User: A phenylalanine sits on one helix of this site, with acidic side chains nearby. The protein is a putative addiction module antidote from Hyphomicrobiales, and the binder is a nanobody.

Target: MTIKTIPYDPADDLTDEQDQVEFLAEAFASGDQKFIAAALGAVARARGMSMIAEKAGVTRPALYKALSEAGDPQLSTLLGVVHALGLRLAVEPLAHSAE

Starting nanobody: QVQLQESGGGLVQPGGSLRLSCAASGLPFYWYTMSWVRQAPGEGREWVSSISFRGAQTWYADSVKGRFTIARDNVKNTLYLLMDSLKSDDTAVYYCAKGKGVRPRGEFDYWGQGTQVTVSS

In silico complex, binder last:
């Protein structure tokens, strides 16, 4: 029996701006730094990594490294990428649940 | 390499309940929208339900809405389908499937082996 394997890059399915925003919103809500970095990387690849790096003021190699699961982008890089994507970060209180 | 393995199927009476599980490996599970798809004997595959990669959004086919609940546990890399108020029309092989994108689009590139659910009196 052969297990069928196909590499999946979320960037291939993140061509719609609304999908990108919803994807990032859910990733940030996770609080998982490694996933957040990788999710930003997927959206940046979908938009064009060279263009995002230029707008964010970093080199392409630095951006690839920062926006990977192993990456830990500096705050300035994170904000630059978010702004290059035409977005802004906001904070909201956590919902409190008795459940 | 992506591997999906369903379990939890069986024979139940109409009105009964089952909980299906799908263990995922070979990928960071929390990355993907996941779906359940079923196939009755002699029929094509029918989408049943999907859940976004963090569980913030769920979608259901009209035929199961209100009776089935999709859930996921991203720590255990496991997808679930809680099936209540089962009817004979729910008899099918149930597959766990991974598709493209955030929203369900009906295209799936990985499938499990399936688990049989049989609802008969």
């Amino acid at each position: 029996m052969t297990i069928k394997t196909i590499p999946y890059d979320p960037a291939d399915d993140l061509t719609d701006e609304q999908d990108q925003v919803e994807f990032l919103a859910e990733a940030f809500a996770s609080g998982d730094q490694k996933f957040i970095a990788a999710a930003l990387g997927a959206v940046a690849r979908a938009r064009g990594m060279s263009m995002i790096a230029e707008k964010a003021g970093v080199t392409r190699p630095a951006l690839y490294k920062a926006l990977s699961e192993a990456g830990d982008p500096q705050l300035s890089t994170l904000l630059g990428v978010v702004h290059a994507l035409g977005l802004r970060l906001a904070v909201e209180p956590l919902a409190h649940s008795a459940e | 390499q992506v591997q999906l393995q369903e379990s939890g199927g069986g024979l139940v009476q109409p009105g009964g309940s089952l909980r299906l599980s799908c263990a995922a490996s070979g990928l960071p599970f929390y990355w993907y929208t996941m779906s359940w798809v079923r196939q009755a004997p002699g029929e094509g595959r029918e989408w049943v339900s999907s859940i976004s990669f963090r569980g913030a959004q769920t979608w259901y086919a009209d035929s199961v809405k209100g009776r089935f609940t999709i859930a996921r546990d991203n720590v255990k890399n496991t997808l679930y389908l809680l099936m209540d108020s089962l009817k004979s029309d729910d008899t099918a092989v149930y597959y766990c499937a991974k598709g493209k994108g955030v929203r369900p689009r009906g295209e799936f590139d990985y499938w499990g082996q399936g688990t049989q659910v049989t609802v008969s009196s």

How should I read the comparisons?

Expert: Every structure and every effect on binding here comes from calculation, with no experiment behind it. Each mutant is built on the incumbent, the best design so far, and compared with it. Residues are numbered sequentially along each chain, without an antibody scheme.

User: What does Y32N do in the nanobody's CDR1?

Expert: Predicted binding is about the same, so the start remains the incumbent. Neither version can be placed reliably on the target, which leaves no contacts to compare between the aromatic ring and the small amide.

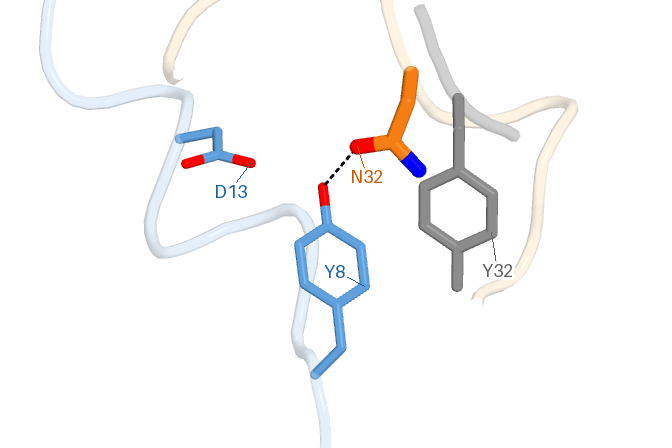
Y32N with the old side chain in gray, the new one in orange, and target Tyr8 and Asp13 in blue. In every panel, a dashed line is a polar contact in that particular model; a bond that most other predictions lack is treated as absent in the text.

User: And R103K, in CDR3?

Expert: The calculation has no real preference, and Arg103 stays. Lysine preserves the positive charge, and the binding geometry remains uncertain.

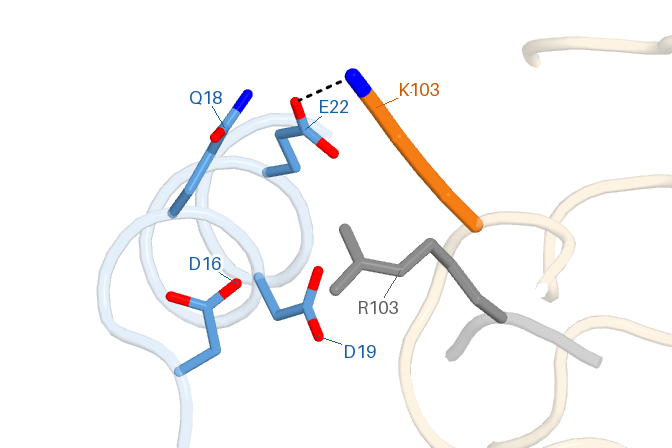
R103K with target Asp16, Gln18, Asp19 and Glu22.

User: What about S52E, in CDR2?

Expert: This mutant is predicted to bind more weakly and is set aside. A small hydroxyl side chain becomes a longer, charged one, but without a trustworthy pose the contacts cannot explain the loss.

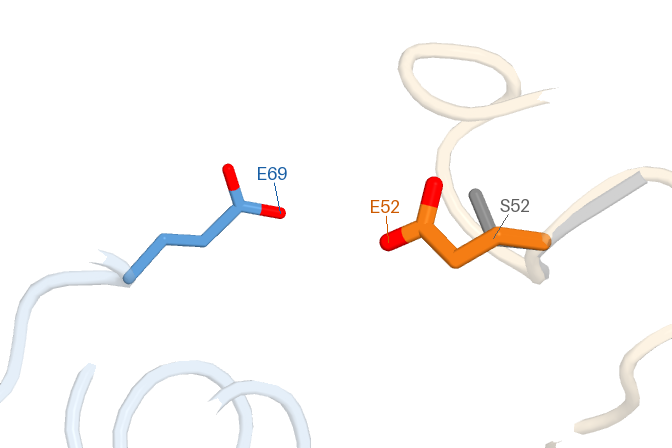
S52E with target Glu69, the old binder laid onto the new pose.

User: How does Y110L fare, at the end of CDR3?

Expert: It is expected to make little difference, so Tyr110 remains. Trading the ring for a branched aliphatic group leaves the nanobody's placement unresolved.

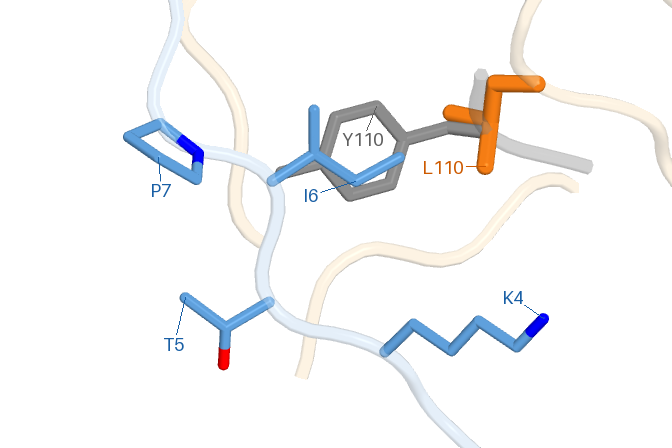
Y110L with target Lys4, Thr5, Ile6 and Pro7.

User: Back in CDR1, what does Y32F do?

Expert: Predicted binding is stronger, and this becomes the incumbent. The complex now has a well-defined pose, with binder Phe32 resting against target Tyr8. Only a hydroxyl has been removed, which suggests that this spot prefers a nonpolar side chain.

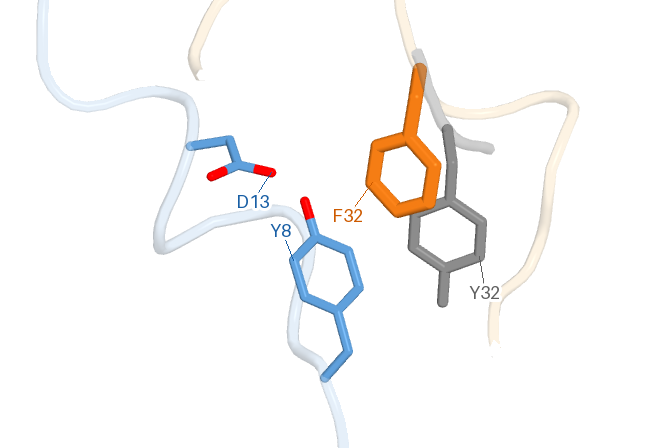
Y32F with target Tyr8 and Asp13.

User: What if that position carries a positive charge, with F32R?

Expert: That is a poorer predicted binder, so Phe32 stays. The ring that lay against target Tyr8 is gone, and the pose becomes uncertain again. A charged group is probably costly to shield from water there.

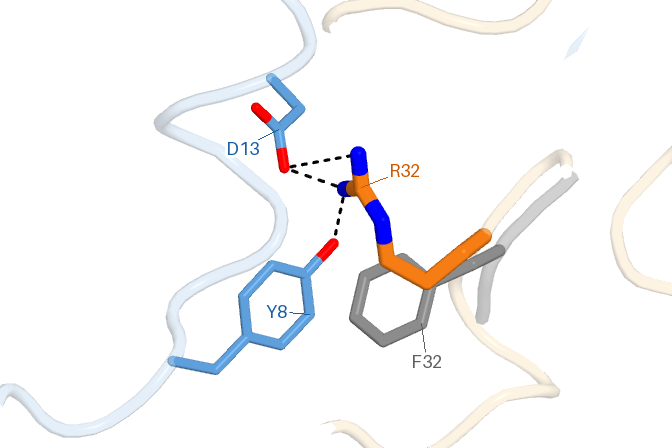
F32R with target Tyr8 and Asp13.

User: And a negative charge, with F32E?

Expert: It is strongly disfavored by the calculation and is dropped. No dependable arrangement replaces the packing against target Tyr8. Glutamate may suffer both from burial and from repulsion by target Asp13, which would explain why it fares worse than arginine.

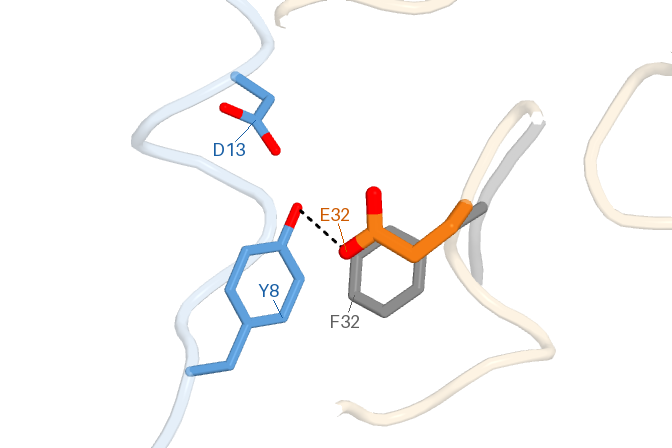
F32E with target Tyr8 and Asp13.

User: What happens with G99V, in CDR3?

Expert: The mutant is predicted to bind more tightly and takes over as incumbent. Gly99 has no consistent contact, and Val99 only grazes target Asp13, but the interface shifts elsewhere. Binder Trp31 gains packing against target Tyr8, and binder Gly101 exchanges a backbone-to-backbone hydrogen bond with Asp13 for another from its backbone to the same residue. Binder Val102 moves its packing from target Glu22 to Asp19, while binder Arg103 loses a salt bridge to Glu22. Valine is much less flexible than glycine, so it may work by shaping the loop.

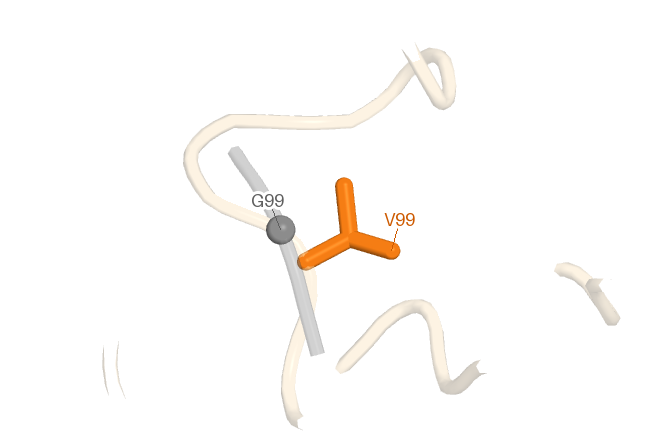
G99V, with no target residue close enough to draw.

User: How about R54P, in CDR2?

Expert: Predicted binding is far weaker, and Arg54 is kept. The arginine lies against target Glu26 and Phe35 and hydrogen-bonds to Glu26 through its backbone, whereas the mutant has no reliable pose. Proline lacks a backbone NH and restricts the turn, either of which could undo that arrangement.

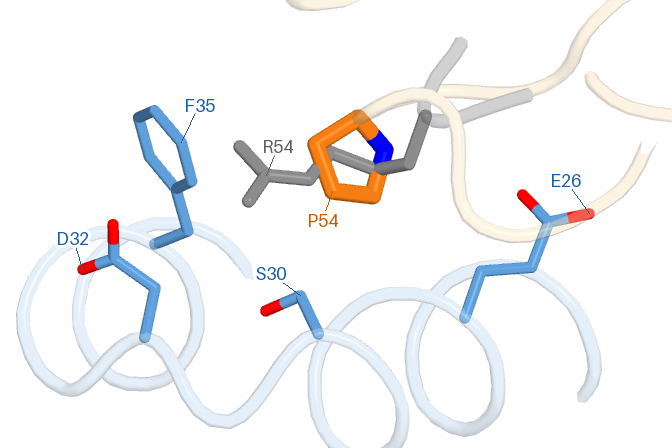
R54P with target Glu26, Ser30, Asp32 and Phe35.

User: What does V99K do in CDR3?

Expert: It is expected to hurt, so Val99 stays. Valine's light touch on target Asp13 disappears, and lysine finds no lasting partner despite the acidic surface. Binder Trp31 shifts from target Tyr8 to Ala42. Binder Gly101 loses its hydrogen bond to Asp13, and binder Arg105 its salt bridge to target Asp19. Again, this position seems to act through loop shape.

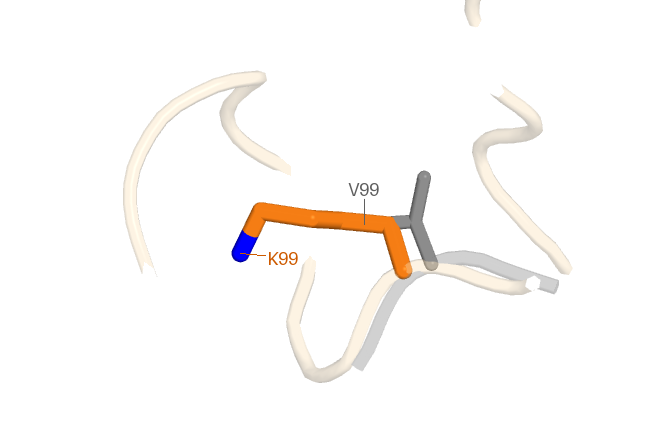
V99K, with no target residue near enough to show.

User: And F32M, in CDR1?

Expert: This is a better predicted binder and the new incumbent. Met32 sits against target Tyr8 just as Phe32 does, so the contacts alone do not explain the gain. A flexible nonpolar chain may fit the space more comfortably than a rigid ring.

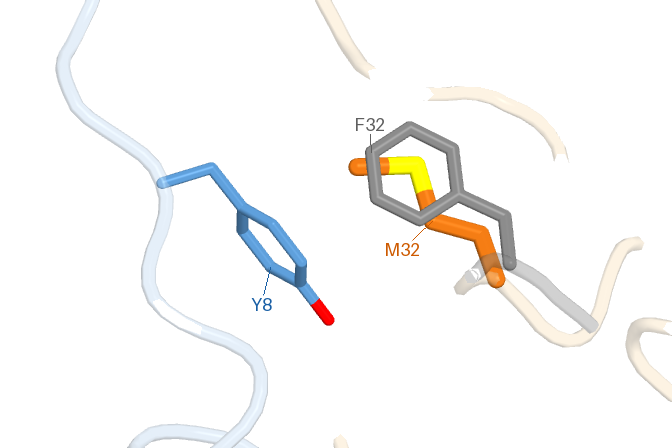
F32M with target Tyr8.

User: What about P28D, in the same loop?

Expert: Predicted binding is essentially unchanged, and Pro28 is retained. Proline packs against target Tyr8, while aspartate only brushes it. That contact appears dispensable, or something else offsets its loss.

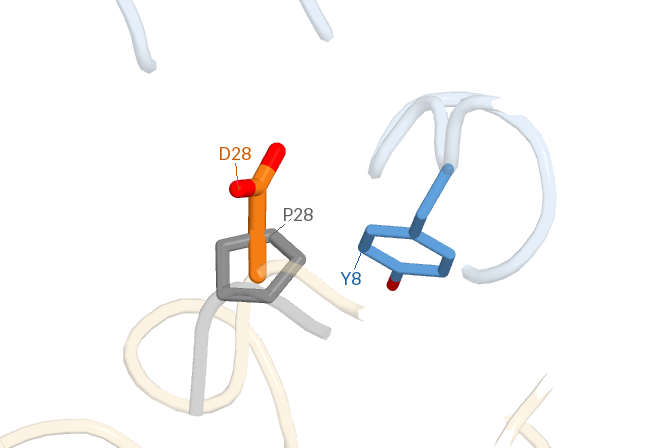
P28D with target Tyr8.

User: How does G101A fare in CDR3?

Expert: The calculation disfavors it, so Gly101 stays. Glycine's backbone hydrogen bond to target Asp13 gives way to glancing contacts with Asp13 and Asp19. Binder Lys98 gains packing against target Tyr8, but binder Arg103 loses its backbone hydrogen bond to Asp19. Even a methyl group seems enough to disturb the loop's close approach.

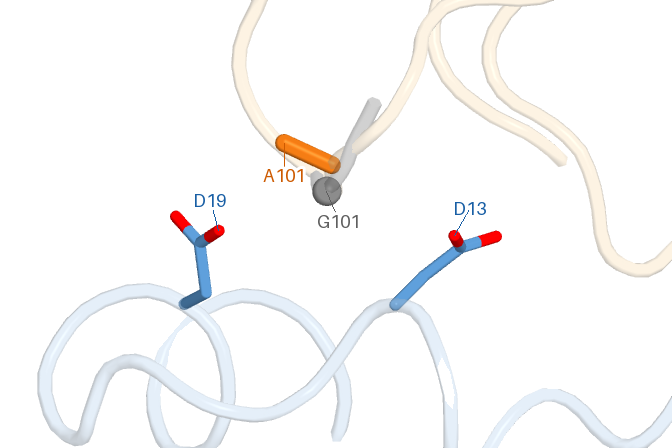
G101A with target Asp13 and Asp19.

User: And G101V?

Expert: That mutant is predicted to bind much more weakly and is discarded. The incumbent's hydrogen bond to target Asp13 can no longer be assessed, because the pose is unreliable. The penalty grows from alanine to valine, suggesting either little room or a backbone shape that suits glycine best.

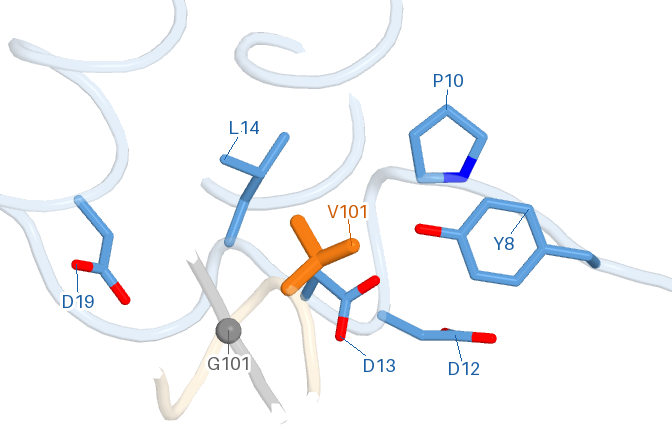
G101V laid onto the earlier design's pose, with target Tyr8, Pro10, Asp12, Asp13, Leu14 and Asp19.

User: What does R54F do in CDR2?

Expert: It gives a far poorer predicted binder, and Arg54 remains. Phenylalanine keeps the backbone hydrogen bond to target Glu26 and the packing against Glu26, Ser30 and Phe35, and adds Ala29. Nearby, binder Phe53 trades target Phe35 for Ala27, and binder Ala56 stops packing against Glu26. Binder Val102 gains contact with target Glu22 but loses its backbone hydrogen bond to Asp19. Those shifts, or the removal of a positive charge beside an acidic surface, may outweigh the added packing.

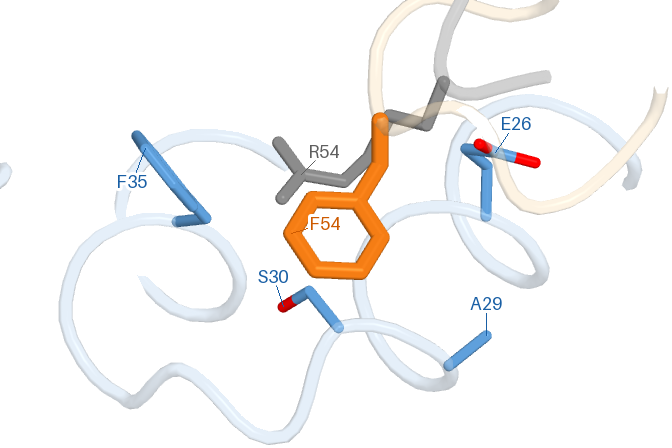
R54F with target Glu26, Ala29, Ser30 and Phe35.

User: How about Q57H, further along CDR2?

Expert: It is neither favored nor disfavored, so Gln57 stays. Glutamine hydrogen-bonds to target Glu22, whereas histidine merely skims Glu22 and Glu26. The bond apparently adds little, perhaps because water can replace it.

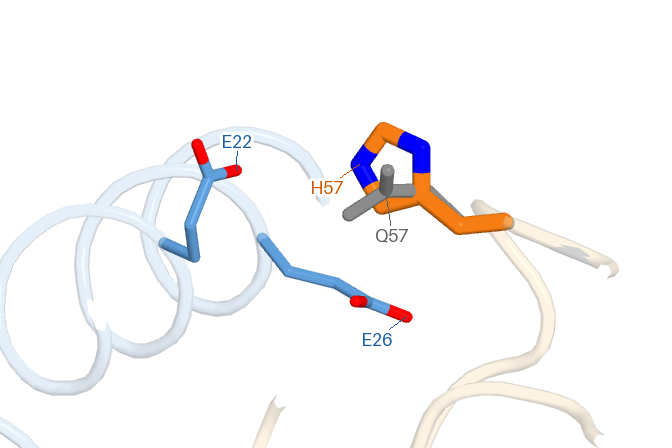
Q57H with target Glu22 and Glu26.

User: And A56S, next door?

Expert: Predicted binding is weaker, and Ala56 is kept. Both residues hydrogen-bond to target Glu26 through the backbone, but serine replaces alanine's packing there with another hydrogen bond. Binder Arg54 also loses contact with target Ser30. The new bond may not repay the lost packing and the cost of stripping water from the hydroxyl.

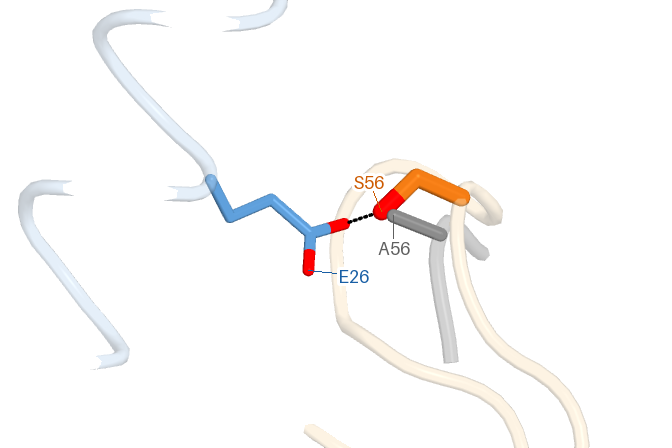
A56S with target Glu26.

User: What happens with Y30I, in CDR1?

Expert: It is expected to help, and the mutant becomes the incumbent. Isoleucine lies against target Phe35 as tyrosine does, and the new contacts appear elsewhere. Binder Trp31 reaches target Ala42, binder Phe53 meets target Ala27, and binder Arg54 forms a salt bridge with target Asp32. The smaller side chain plausibly lets CDR1 and CDR2 settle closer to the helices.

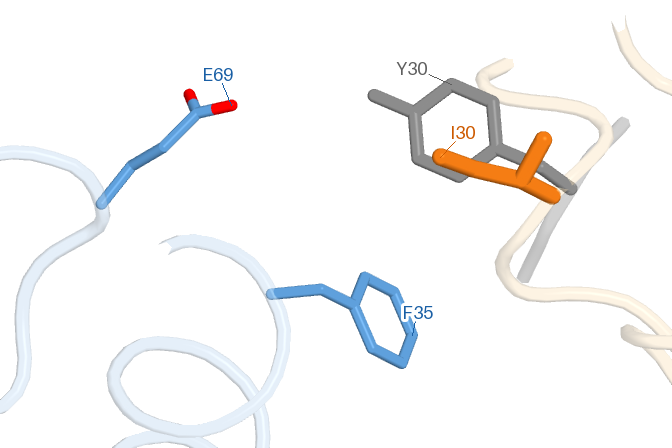
Y30I with target Phe35 and Glu69.

User: Which design ranks highest overall?

Expert: The one carrying Y30I, Y32M and G99V relative to the start. It is a far better predicted binder, and its interface is modelled with confidence.

Its sequence is: QVQLQESGGGLVQPGGSLRLSCAASGLPFIWMTMSWVRQAPGEGREWVSSISFRGAQTWYADSVKGRFTIARDNVKNTLYLLMDSLKSDDTAVYYCAKVKGVRPRGEFDYWGQGTQVTVSS

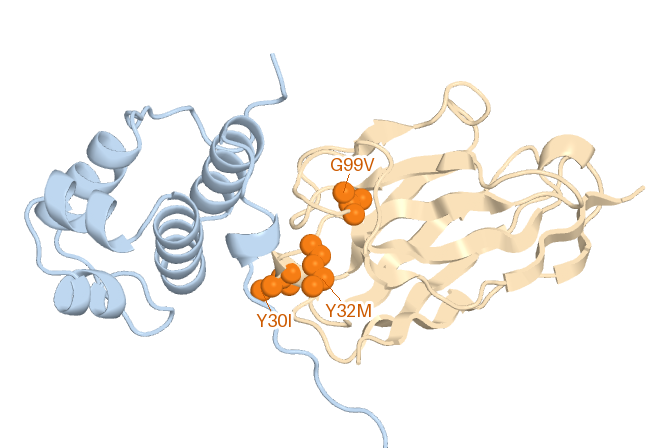
The whole final complex, with the target pale blue, the binder pale orange and the side chains that differ from the start as orange spheres.

User: So what does this target want from a binder?

Expert: The predictions favor nonpolar packing on the target's aromatic residues, combined with polar partners for its acids. Binder Trp31 covers target Pro10, Phe23, Phe35, Ala38, Ala39 and Ala42, while binder Ile30 and Phe53 also lean on Phe35. Against target Tyr8, binder position 32 does best with a nonpolar side chain, methionine ahead of phenylalanine.

CDR2 holds target Glu26 through Ser52 and the backbones of Arg54, Gly55 and Ala56, with Arg54 also pairing with target Asp32. In CDR3, Lys98 forms a salt bridge with target Asp13, Arg103 with Asp16 and Asp19, and Arg105 with Asp19, although no mutant isolates the value of those bridges. That loop is favored with valine at 99, probably for shape, and glycine at 101, whose backbone bonds to Asp13.

The calculations argue against either charge at binder position 32, glutamate at 52, proline or phenylalanine at 54, serine at 56, lysine at 99 and added bulk at 101. An extra contact at the mutated residue can accompany weaker predicted binding, so judge each mutation by what happens across the whole interface.